Interviewer: The target is the sulfur carrier protein ThiS: MQEQRAPIEIVVNGEPRQVSPGQSVGGLVADLGLTNRRIAVEVNEALVPRSDFQAHELAAGDRVEIVHAIGGG

The starting antibody Fv, numbered sequentially along each chain, is: VH: EVQLVESGGGLVQPGGSLRLSCAASGFTLSFFTMTWVRQAPGKGLEWVSYILSSGGSTYYADSVKGRFTISRDNSKNTLYLQMNSLRAEDTAVYYCARPEVGKVNQAFAVWGQGTLVTVSS VL: DIQMTQSPSSLSASVGDRVTITCQASQDIEDALNWYQQKPGKAPKLLIYDADTLETGVPSRFSGSGSGTDFTFTISSLQPEDIATYYCQQQDSDSITFGQGTKVEIK

Folding the sequences together gives this model.
Amino acid sequence: MQEQRAPIEIVVNGEPRQVSPGQSVGGLVADLGLTNRRIAVEVNEALVPRSDFQAHELAAGDRVEIVHAIGGG
Amino acid sequence: EVQLVESGGGLVQPGGSLRLSCAASGFTLSFFTMTWVRQAPGKGLEWVSYILSSGGSTYYADSVKGRFTISRDNSKNTLYLQMNSLRAEDTAVYYCARPEVGKVNQAFAVWGQGTLVTVSS
Amino acid sequence: DIQMTQSPSSLSASVGDRVTITCQASQDIEDALNWYQQKPGKAPKLLIYDADTLETGVPSRFSGSGSGTDFTFTISSLQPEDIATYYCQQQDSDSITFGQGTKVEIK
Repeated sequence: MQEQRAPIEIVVNGEPRQVSPGQSVGGLVADLGLTNRRIAVEVNEALVPRSDFQAHELAAGDRVEIVHAIGGG
Repeated sequence: EVQLVESGGGLVQPGGSLRLSCAASGFTLSFFTMTWVRQAPGKGLEWVSYILSSGGSTYYADSVKGRFTISRDNSKNTLYLQMNSLRAEDTAVYYCARPEVGKVNQAFAVWGQGTLVTVSS
Repeated sequence: DIQMTQSPSSLSASVGDRVTITCQASQDIEDALNWYQQKPGKAPKLLIYDADTLETGVPSRFSGSGSGTDFTFTISSLQPEDIATYYCQQQDSDSITFGQGTKVEIK
């Protein structure tokens, strides 16, 4: 019998955080209450476009940075 | 204890170059967006540059684009500002700053004490 | 770039007075507006972030309000140690802008 996988640890804006295995960037953003906010997200030094939030799966040790992205100029 | 210490300031002639350093202790630099802010004598705060934790995304104020380069060395836990083609209007105290832990807003919770750059003939 | 217009540039008030400082953004910045205190010879100190949230350890006489383009910073009862210059600040992924500053003095 395969056991249910343990939560994974990521770092979000410098803070350790546990998330379920298979959690997406979109799921993380929703858990933080940021779904409707103008934000930009990087994971491990790579920008994740909003269109990819739901498809981008988080992994243990991921470093996530979320910043306001209110628009140029 | 969380601390930022700037160094590398000094007197330089117009057209010259300086490299500023910002040594971080008490936290891992690579987890944060890091920012340079300057203040000319008797003037307000002016944003200079920031670098996202990735090191690949850098942003500059229009007044310094093409002349200044922000970078970091994660193995030394140190942020840098390479300043080239310096002008009199670059004279200022230069601060490095770090945001709040775990917050999206770039509200600068940690500041260094600053390092003075004087550009004068 | 987003311009931040801070008012007034200076003010003089008595201990115990209510002090109000405003910032206006040139475009909608939601609540992405922070307030700093700076005393002479010192680095700025964060007081309020996200328009209305007090930083840990900041006295409750400091408050902020507003969203969109119009923001207000208030000291409900001015104290002698509040003599400083106050700055608003916005950020986005392209740039960060500070207001011009408001110098607060005791008269």

Designer: Every structure and outcome here is computed rather than measured.

Interviewer: Is the interaction likely to be reinforced by heavy-chain S53T and G56R with light-chain A32L?

Designer: In CDR-H2, S53 hydrogen-bonds to target E65 and G56 has no steady contact; A32 in CDR-L1 rests against target H68. Yes, it is likely reinforced, and this variant becomes the reference. T53 keeps the bonds and adds packing against E65, R56 grazes target E45, and L32 reaches target I70 as well as H68. Fuller packing may help, but no substitution is isolated.

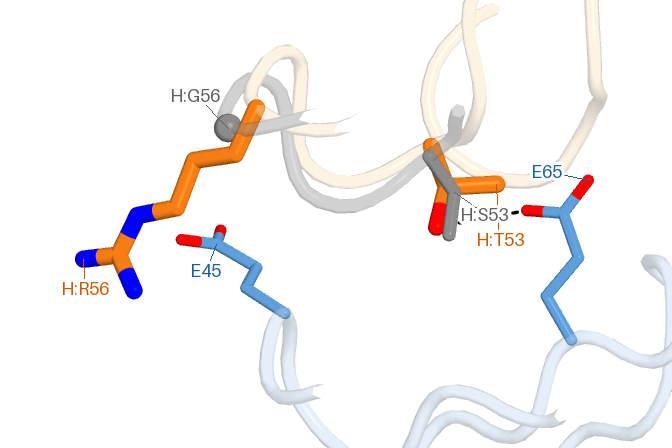
Heavy-chain S53T and G56R near target E45 and E65, with old side chains gray, new ones orange and target residues blue. Throughout, dashed lines are the polar contacts of just the one model drawn; some don't hold up in repeat predictions, and the text doesn't count them.

Interviewer: Does heavy-chain Q106N make the binder less sticky?

Designer: Q106 in CDR-H3 only brushes target V67. No, it is predicted to become stickier, so N106 is kept. The pose shifts: N106 hydrogen-bonds to the backbone of target H68, and heavy-chain Y50 to that of target I70, while light-chain S93 loses its H68 bond. The shorter amide probably fits this backbone better.

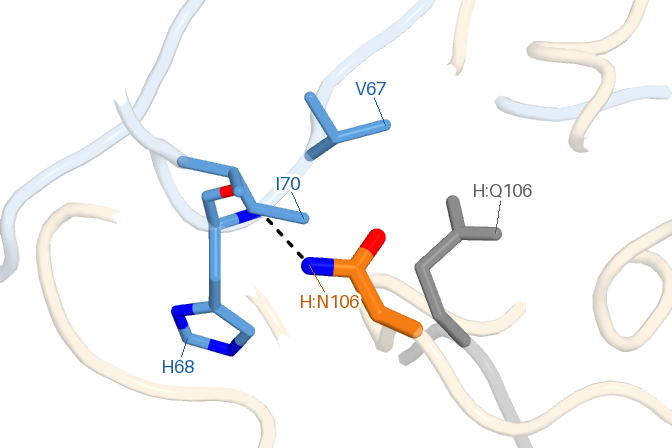
Heavy-chain Q106N beside target V67, H68 and I70.

Interviewer: After heavy-chain F31H, does the binder attach better?

Designer: F31 in CDR-H1 lies against target G14 and R63. No, it is predicted to attach less well, and the reference stands. Histidine only skims these residues and target N13, suggesting that the smaller, more polar ring packs less well in this setting.

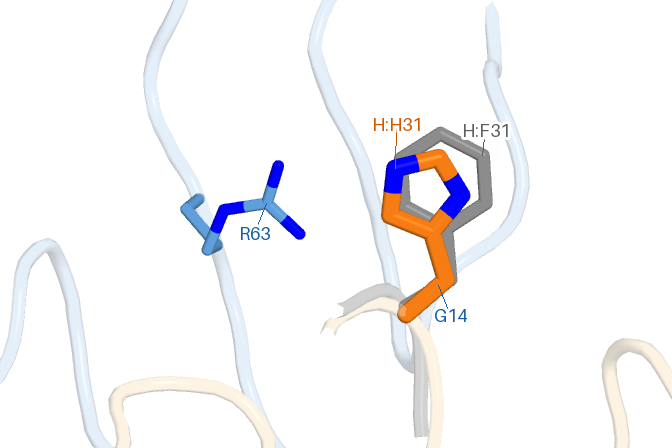
Heavy-chain F31H near target G14 and R63, with the old binder laid onto the new pose.

Interviewer: Can heavy-chain F31H together with light-chain E30D be regarded as beneficial?

Designer: F31 contacts target G14 and R63, while E30 in CDR-L1 packs and forms a salt bridge with target R37. No, the pair is predicted to be detrimental and is dropped. H31 touches R63 and bonds to G14 through its backbone; D30 keeps the bridge without the packing. Light-chain D94 loses its bridge to target R38 in both F31H variants, which may contribute.

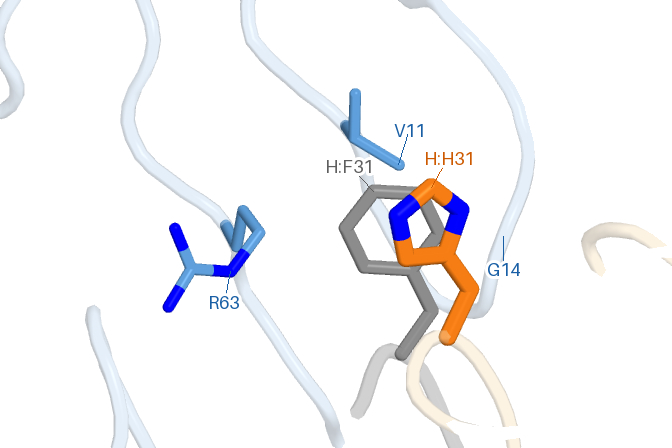
Heavy-chain F31H with target V11, G14 and R63.

Interviewer: Is heavy-chain F32L likely to reinforce the interaction?

Designer: F32 in CDR-H1 covers target G14. No, it likely undermines it, so F32 stays. Leucine only grazes target N13 and G14, and hydrogen bonds to target E42 and I70 disappear elsewhere. A flat ring probably suits this glycine-containing loop better.

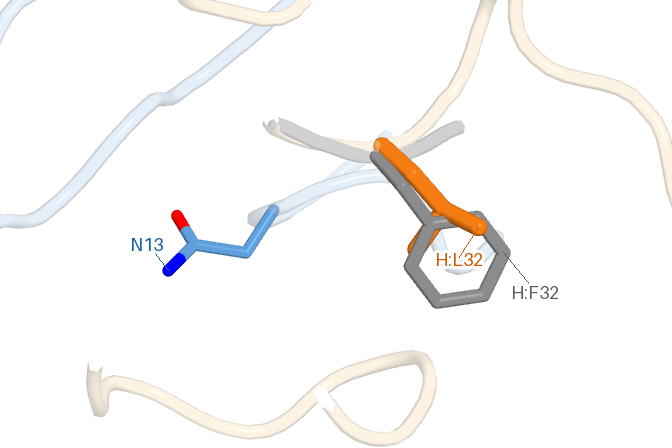
Heavy-chain F32L near target N13, with the old binder laid onto the new pose.

Interviewer: With heavy-chain Y50F, does the binder become less sticky?

Designer: Y50 in CDR-H2 leans on target I70 and hydrogen-bonds to its backbone. Yes, it is predicted to be far less sticky, so Y50 stays. Phenylalanine makes no steady contact. Only the hydroxyl is removed, which suggests that it holds the ring in place in this pose.

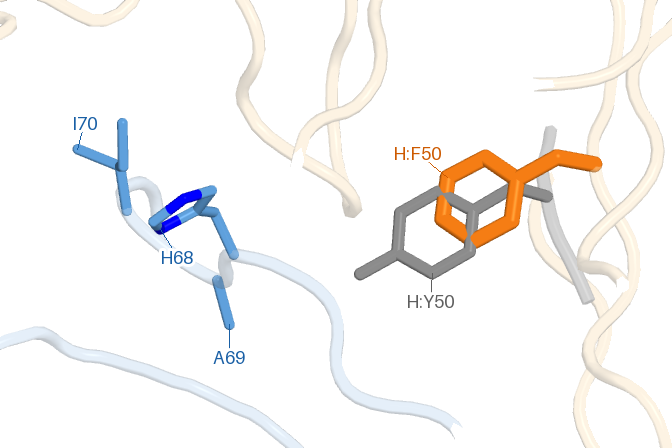
Heavy-chain Y50F beside target H68, A69 and I70.

Interviewer: Does the binder attach better after heavy-chain F31H and T33G?

Designer: F31 meets target G14 and R63; T33, also in CDR-H1, touches target V67 and bonds to target E65 through backbone and side chain. Yes, it is predicted to attach better, giving a new reference. H31 contacts R63, G33 keeps the backbone bond, and heavy-chain L52 gains packing against E65. Since F31H alone is unfavorable, T33G appears responsible, perhaps by making room.

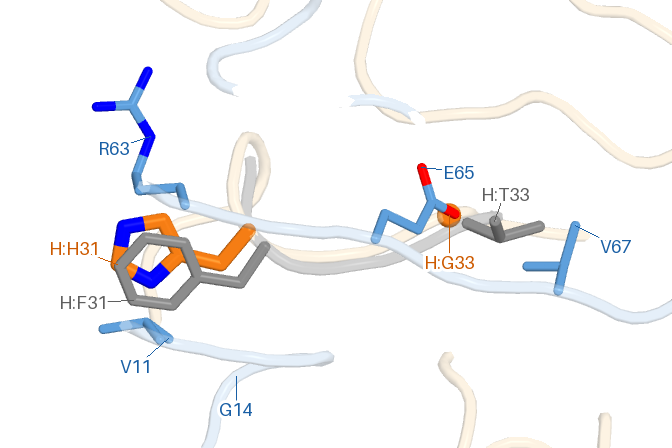
Heavy-chain F31H and T33G with target G14, R63, E65 and V67.

Interviewer: Are heavy-chain N105T and light-chain S93G beneficial for engagement?

Designer: N105 in CDR-H3 brushes target H68, and S93 in CDR-L3 brushes target I70. Yes, they are predicted to be beneficial, and both carry forward. T105 remains peripheral, G93 lightly meets target R38 and A69 through G71, and heavy-chain N106 regains its bond to the H68 backbone. Glycine may let its loop settle, though either substitution could be responsible.

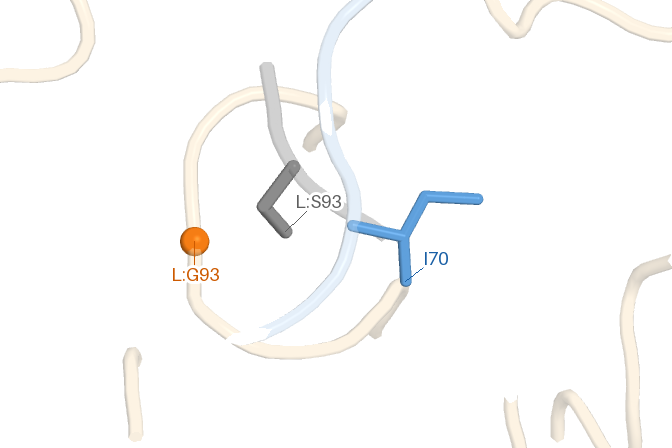
Light-chain S93G near target I70.

Interviewer: Are heavy-chain S57I and Y59I with light-chain L32G likely to reinforce the interaction?

Designer: In CDR-H2, S57 hydrogen-bonds to target E42 and Y59 touches target I70; light-chain L32 contacts target H68. No, they likely undermine it severely, and the reference holds. No reliable pose emerges, so new contacts cannot be described. Disturbing three contacts together may be too costly.

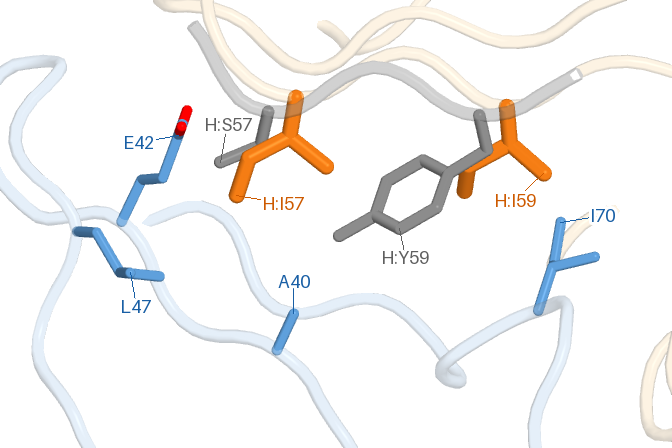
Heavy-chain S57I and Y59I with target A40, E42, L47 and I70.

Interviewer: Do heavy-chain G102R and light-chain I96V make it less sticky?

Designer: G102 in CDR-H3 bonds backbone to backbone with target N13, and I96 in CDR-L3 rests against target I70. Yes, it is predicted to be far less sticky, and neither is kept. The pose is too uncertain to read. Arginine might crowd the close backbone pairing, or valine might fall short of I70.

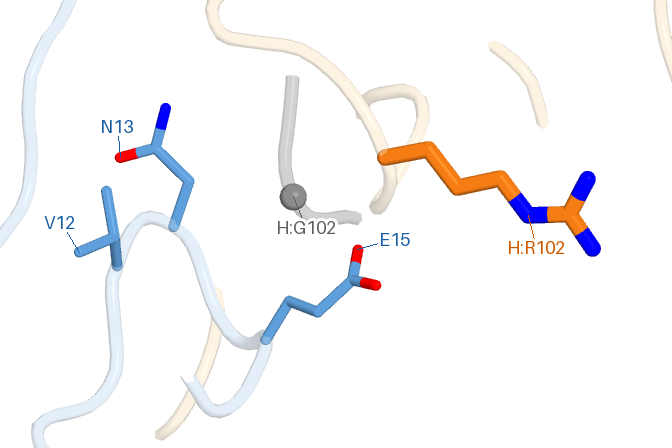
Heavy-chain G102R near target V12, N13 and E15.

Interviewer: After heavy-chain S57T and light-chain E30G, does it attach better?

Designer: S57 bonds to target E42, and E30 pairs with target R37. No, predicted attachment is about as before, leaving the reference unchanged. Threonine's hydroxyl preserves the E42 bond, while glycine gives up the salt bridge. That bridge may be dispensable, or offset by new packing between heavy-chain V104 and target H68.

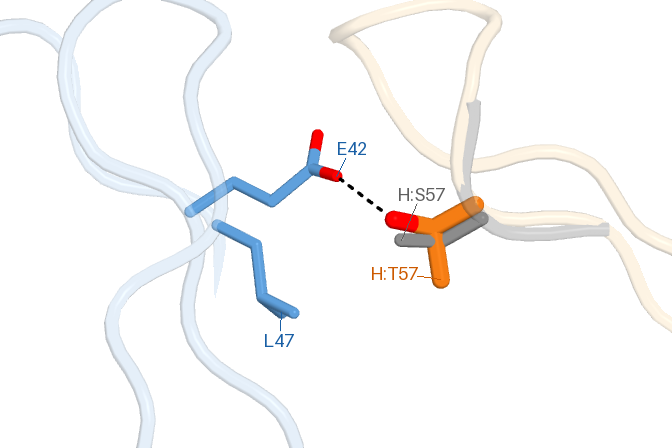
Heavy-chain S57T beside target E42 and L47.

Interviewer: Can heavy-chain L52Y with light-chain L32V be considered beneficial?

Designer: L52 in CDR-H2 lies across target strand residues E42, E65 and V67; light-chain L32 touches target H68. No, the pair is predicted to be strongly detrimental and is discarded. V32 retains its contact. Y52 reaches target A40 and bonds to the I70 backbone but leaves E65, while heavy-chain S57 and V104 lose hydrogen bonds. The bulky ring may displace its neighbors.

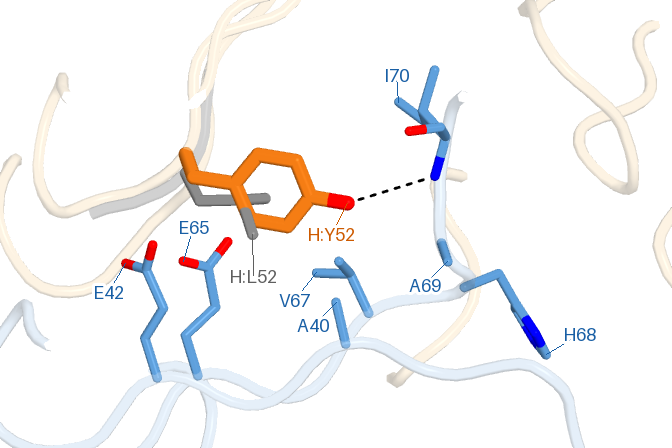
Heavy-chain L52Y among target A40, E42, E65, V67 and I70.

Interviewer: Is the interaction likely reinforced by light-chain E30Y and G93S?

Designer: E30 bridges to target R37, and G93 skims target R38 and A69 through G71. No, it is likely undermined, so the reference stays. Tyrosine trades the bridge for packing, and serine no longer reaches G71. Because losing the bridge is tolerated in the E30G variant, tyrosine's bulk or the loss of G93 seems a likelier cause.

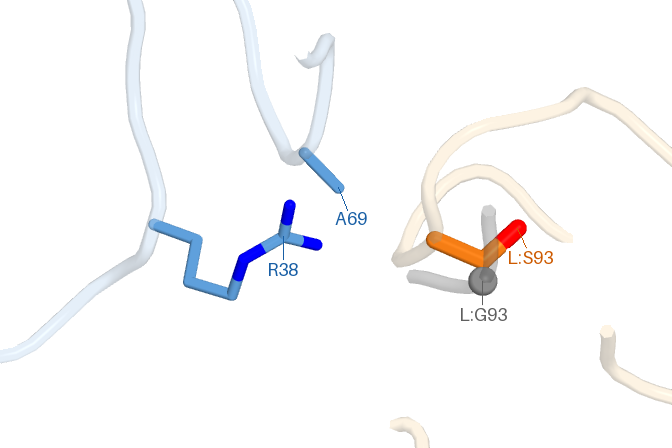
Light-chain G93S near target R38 and A69.

Interviewer: With heavy-chain H31F and G33A, is the binder less sticky?

Designer: H31 touches target R63, and the G33 backbone bonds to target E65. Yes, it is predicted to be much less sticky, and both are dropped. F31 regains target G14 and A33 keeps the bond, but heavy-chain L52 loses its E65 packing. As with threonine, a side chain at position 33 probably hinders close approach.

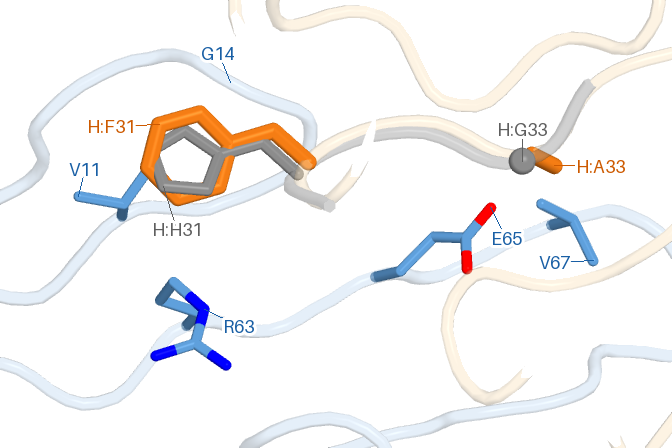
Heavy-chain H31F and G33A with target G14, R63, E65 and V67.

Interviewer: Does it attach better after heavy-chain E100F and light-chain G93R?

Designer: E100 in CDR-H3 grazes target N13, and G93 sits near target R38 and A69 through G71. No, it is predicted to attach far less well, and the reference holds. F100 still only grazes N13, while R93 puts a positive charge beside R38. Repulsion is plausible, although the substitutions are not separated.

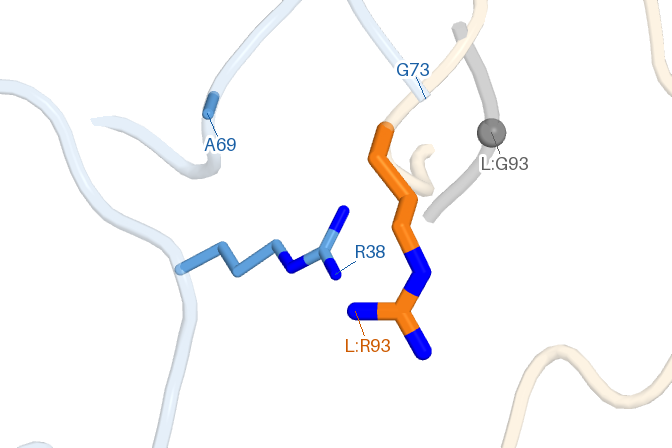
Light-chain G93R with target R38, A69 and G73.

Interviewer: Can heavy-chain L29F with light-chain E30D be regarded as beneficial?

Designer: L29 in CDR-H1 has no steady target contact, and E30 bridges to target R37. Yes, they are predicted to be beneficial and join the reference. F29 likewise lacks steady contact, D30 keeps the bridge, and heavy-chain H31 gains packing against target G14. F29 might reshape its loop, but the contacts do not settle the cause.

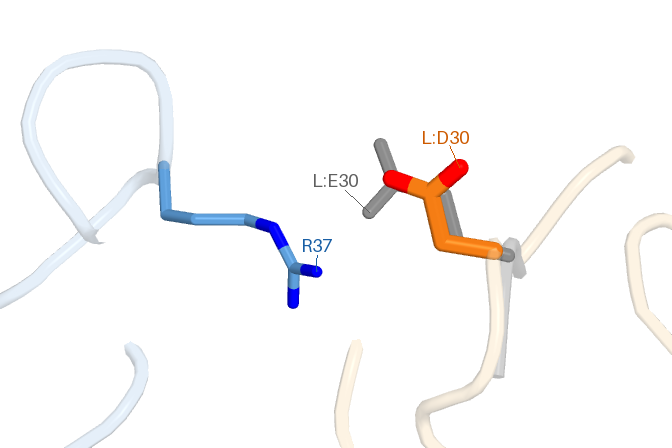
Light-chain E30D beside target R37.

Interviewer: Which design is best overall?

Designer: That variant, which has a confidently modelled interface and is predicted to bind far better than the start: VH: EVQLVESGGGLVQPGGSLRLSCAASGFTFSHFGMTWVRQAPGKGLEWVSYILTSGRSTYYADSVKGRFTISRDNSKNTLYLQMNSLRAEDTAVYYCARPEVGKVTNAFAVWGQGTLVTVSS VL: DIQMTQSPSSLSASVGDRVTITCQASQDIDDLLNWYQQKPGKAPKLLIYDADTLETGVPSRFSGSGSGTDFTFTISSLQPEDIATYYCQQQDGDSITFGQGTKVEIK

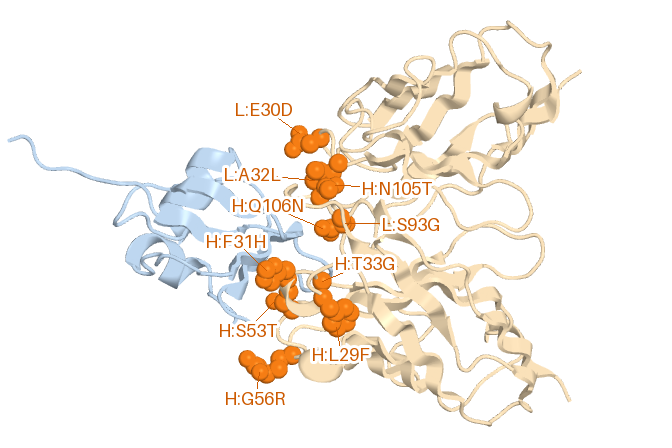
The whole final complex, with the target pale blue, the binder pale orange and side chains that differ from the start as orange spheres.

Interviewer: What does this target want from a binder?

Designer: On the heavy chain, the predictions favor small hydroxyl residues at 53, 54 and 57 for target E42 and E65, with glycine at 33 and leucine at 52. They favor rings at 31 and 32 against target R63 and G14, and G102 against the target N13 backbone. V104 packs against target I66 through H68, N106 bonds to the H68 backbone, and tyrosines at 50 and 59 meet target I70.

On the light chain, they favor leucine at 32 and isoleucine at 96 against target H68 and I70, glycine at 93, and acidic residues at 30 and 31 facing target R37, though the charge at 30 seems negotiable.

They disfavor removing the heavy-chain Y50 hydroxyl or F32 ring. Less certainly, since the evidence comes from combined substitutions, they disfavor added bulk at heavy-chain 33, 52 or 102, and positive charge beside target R38.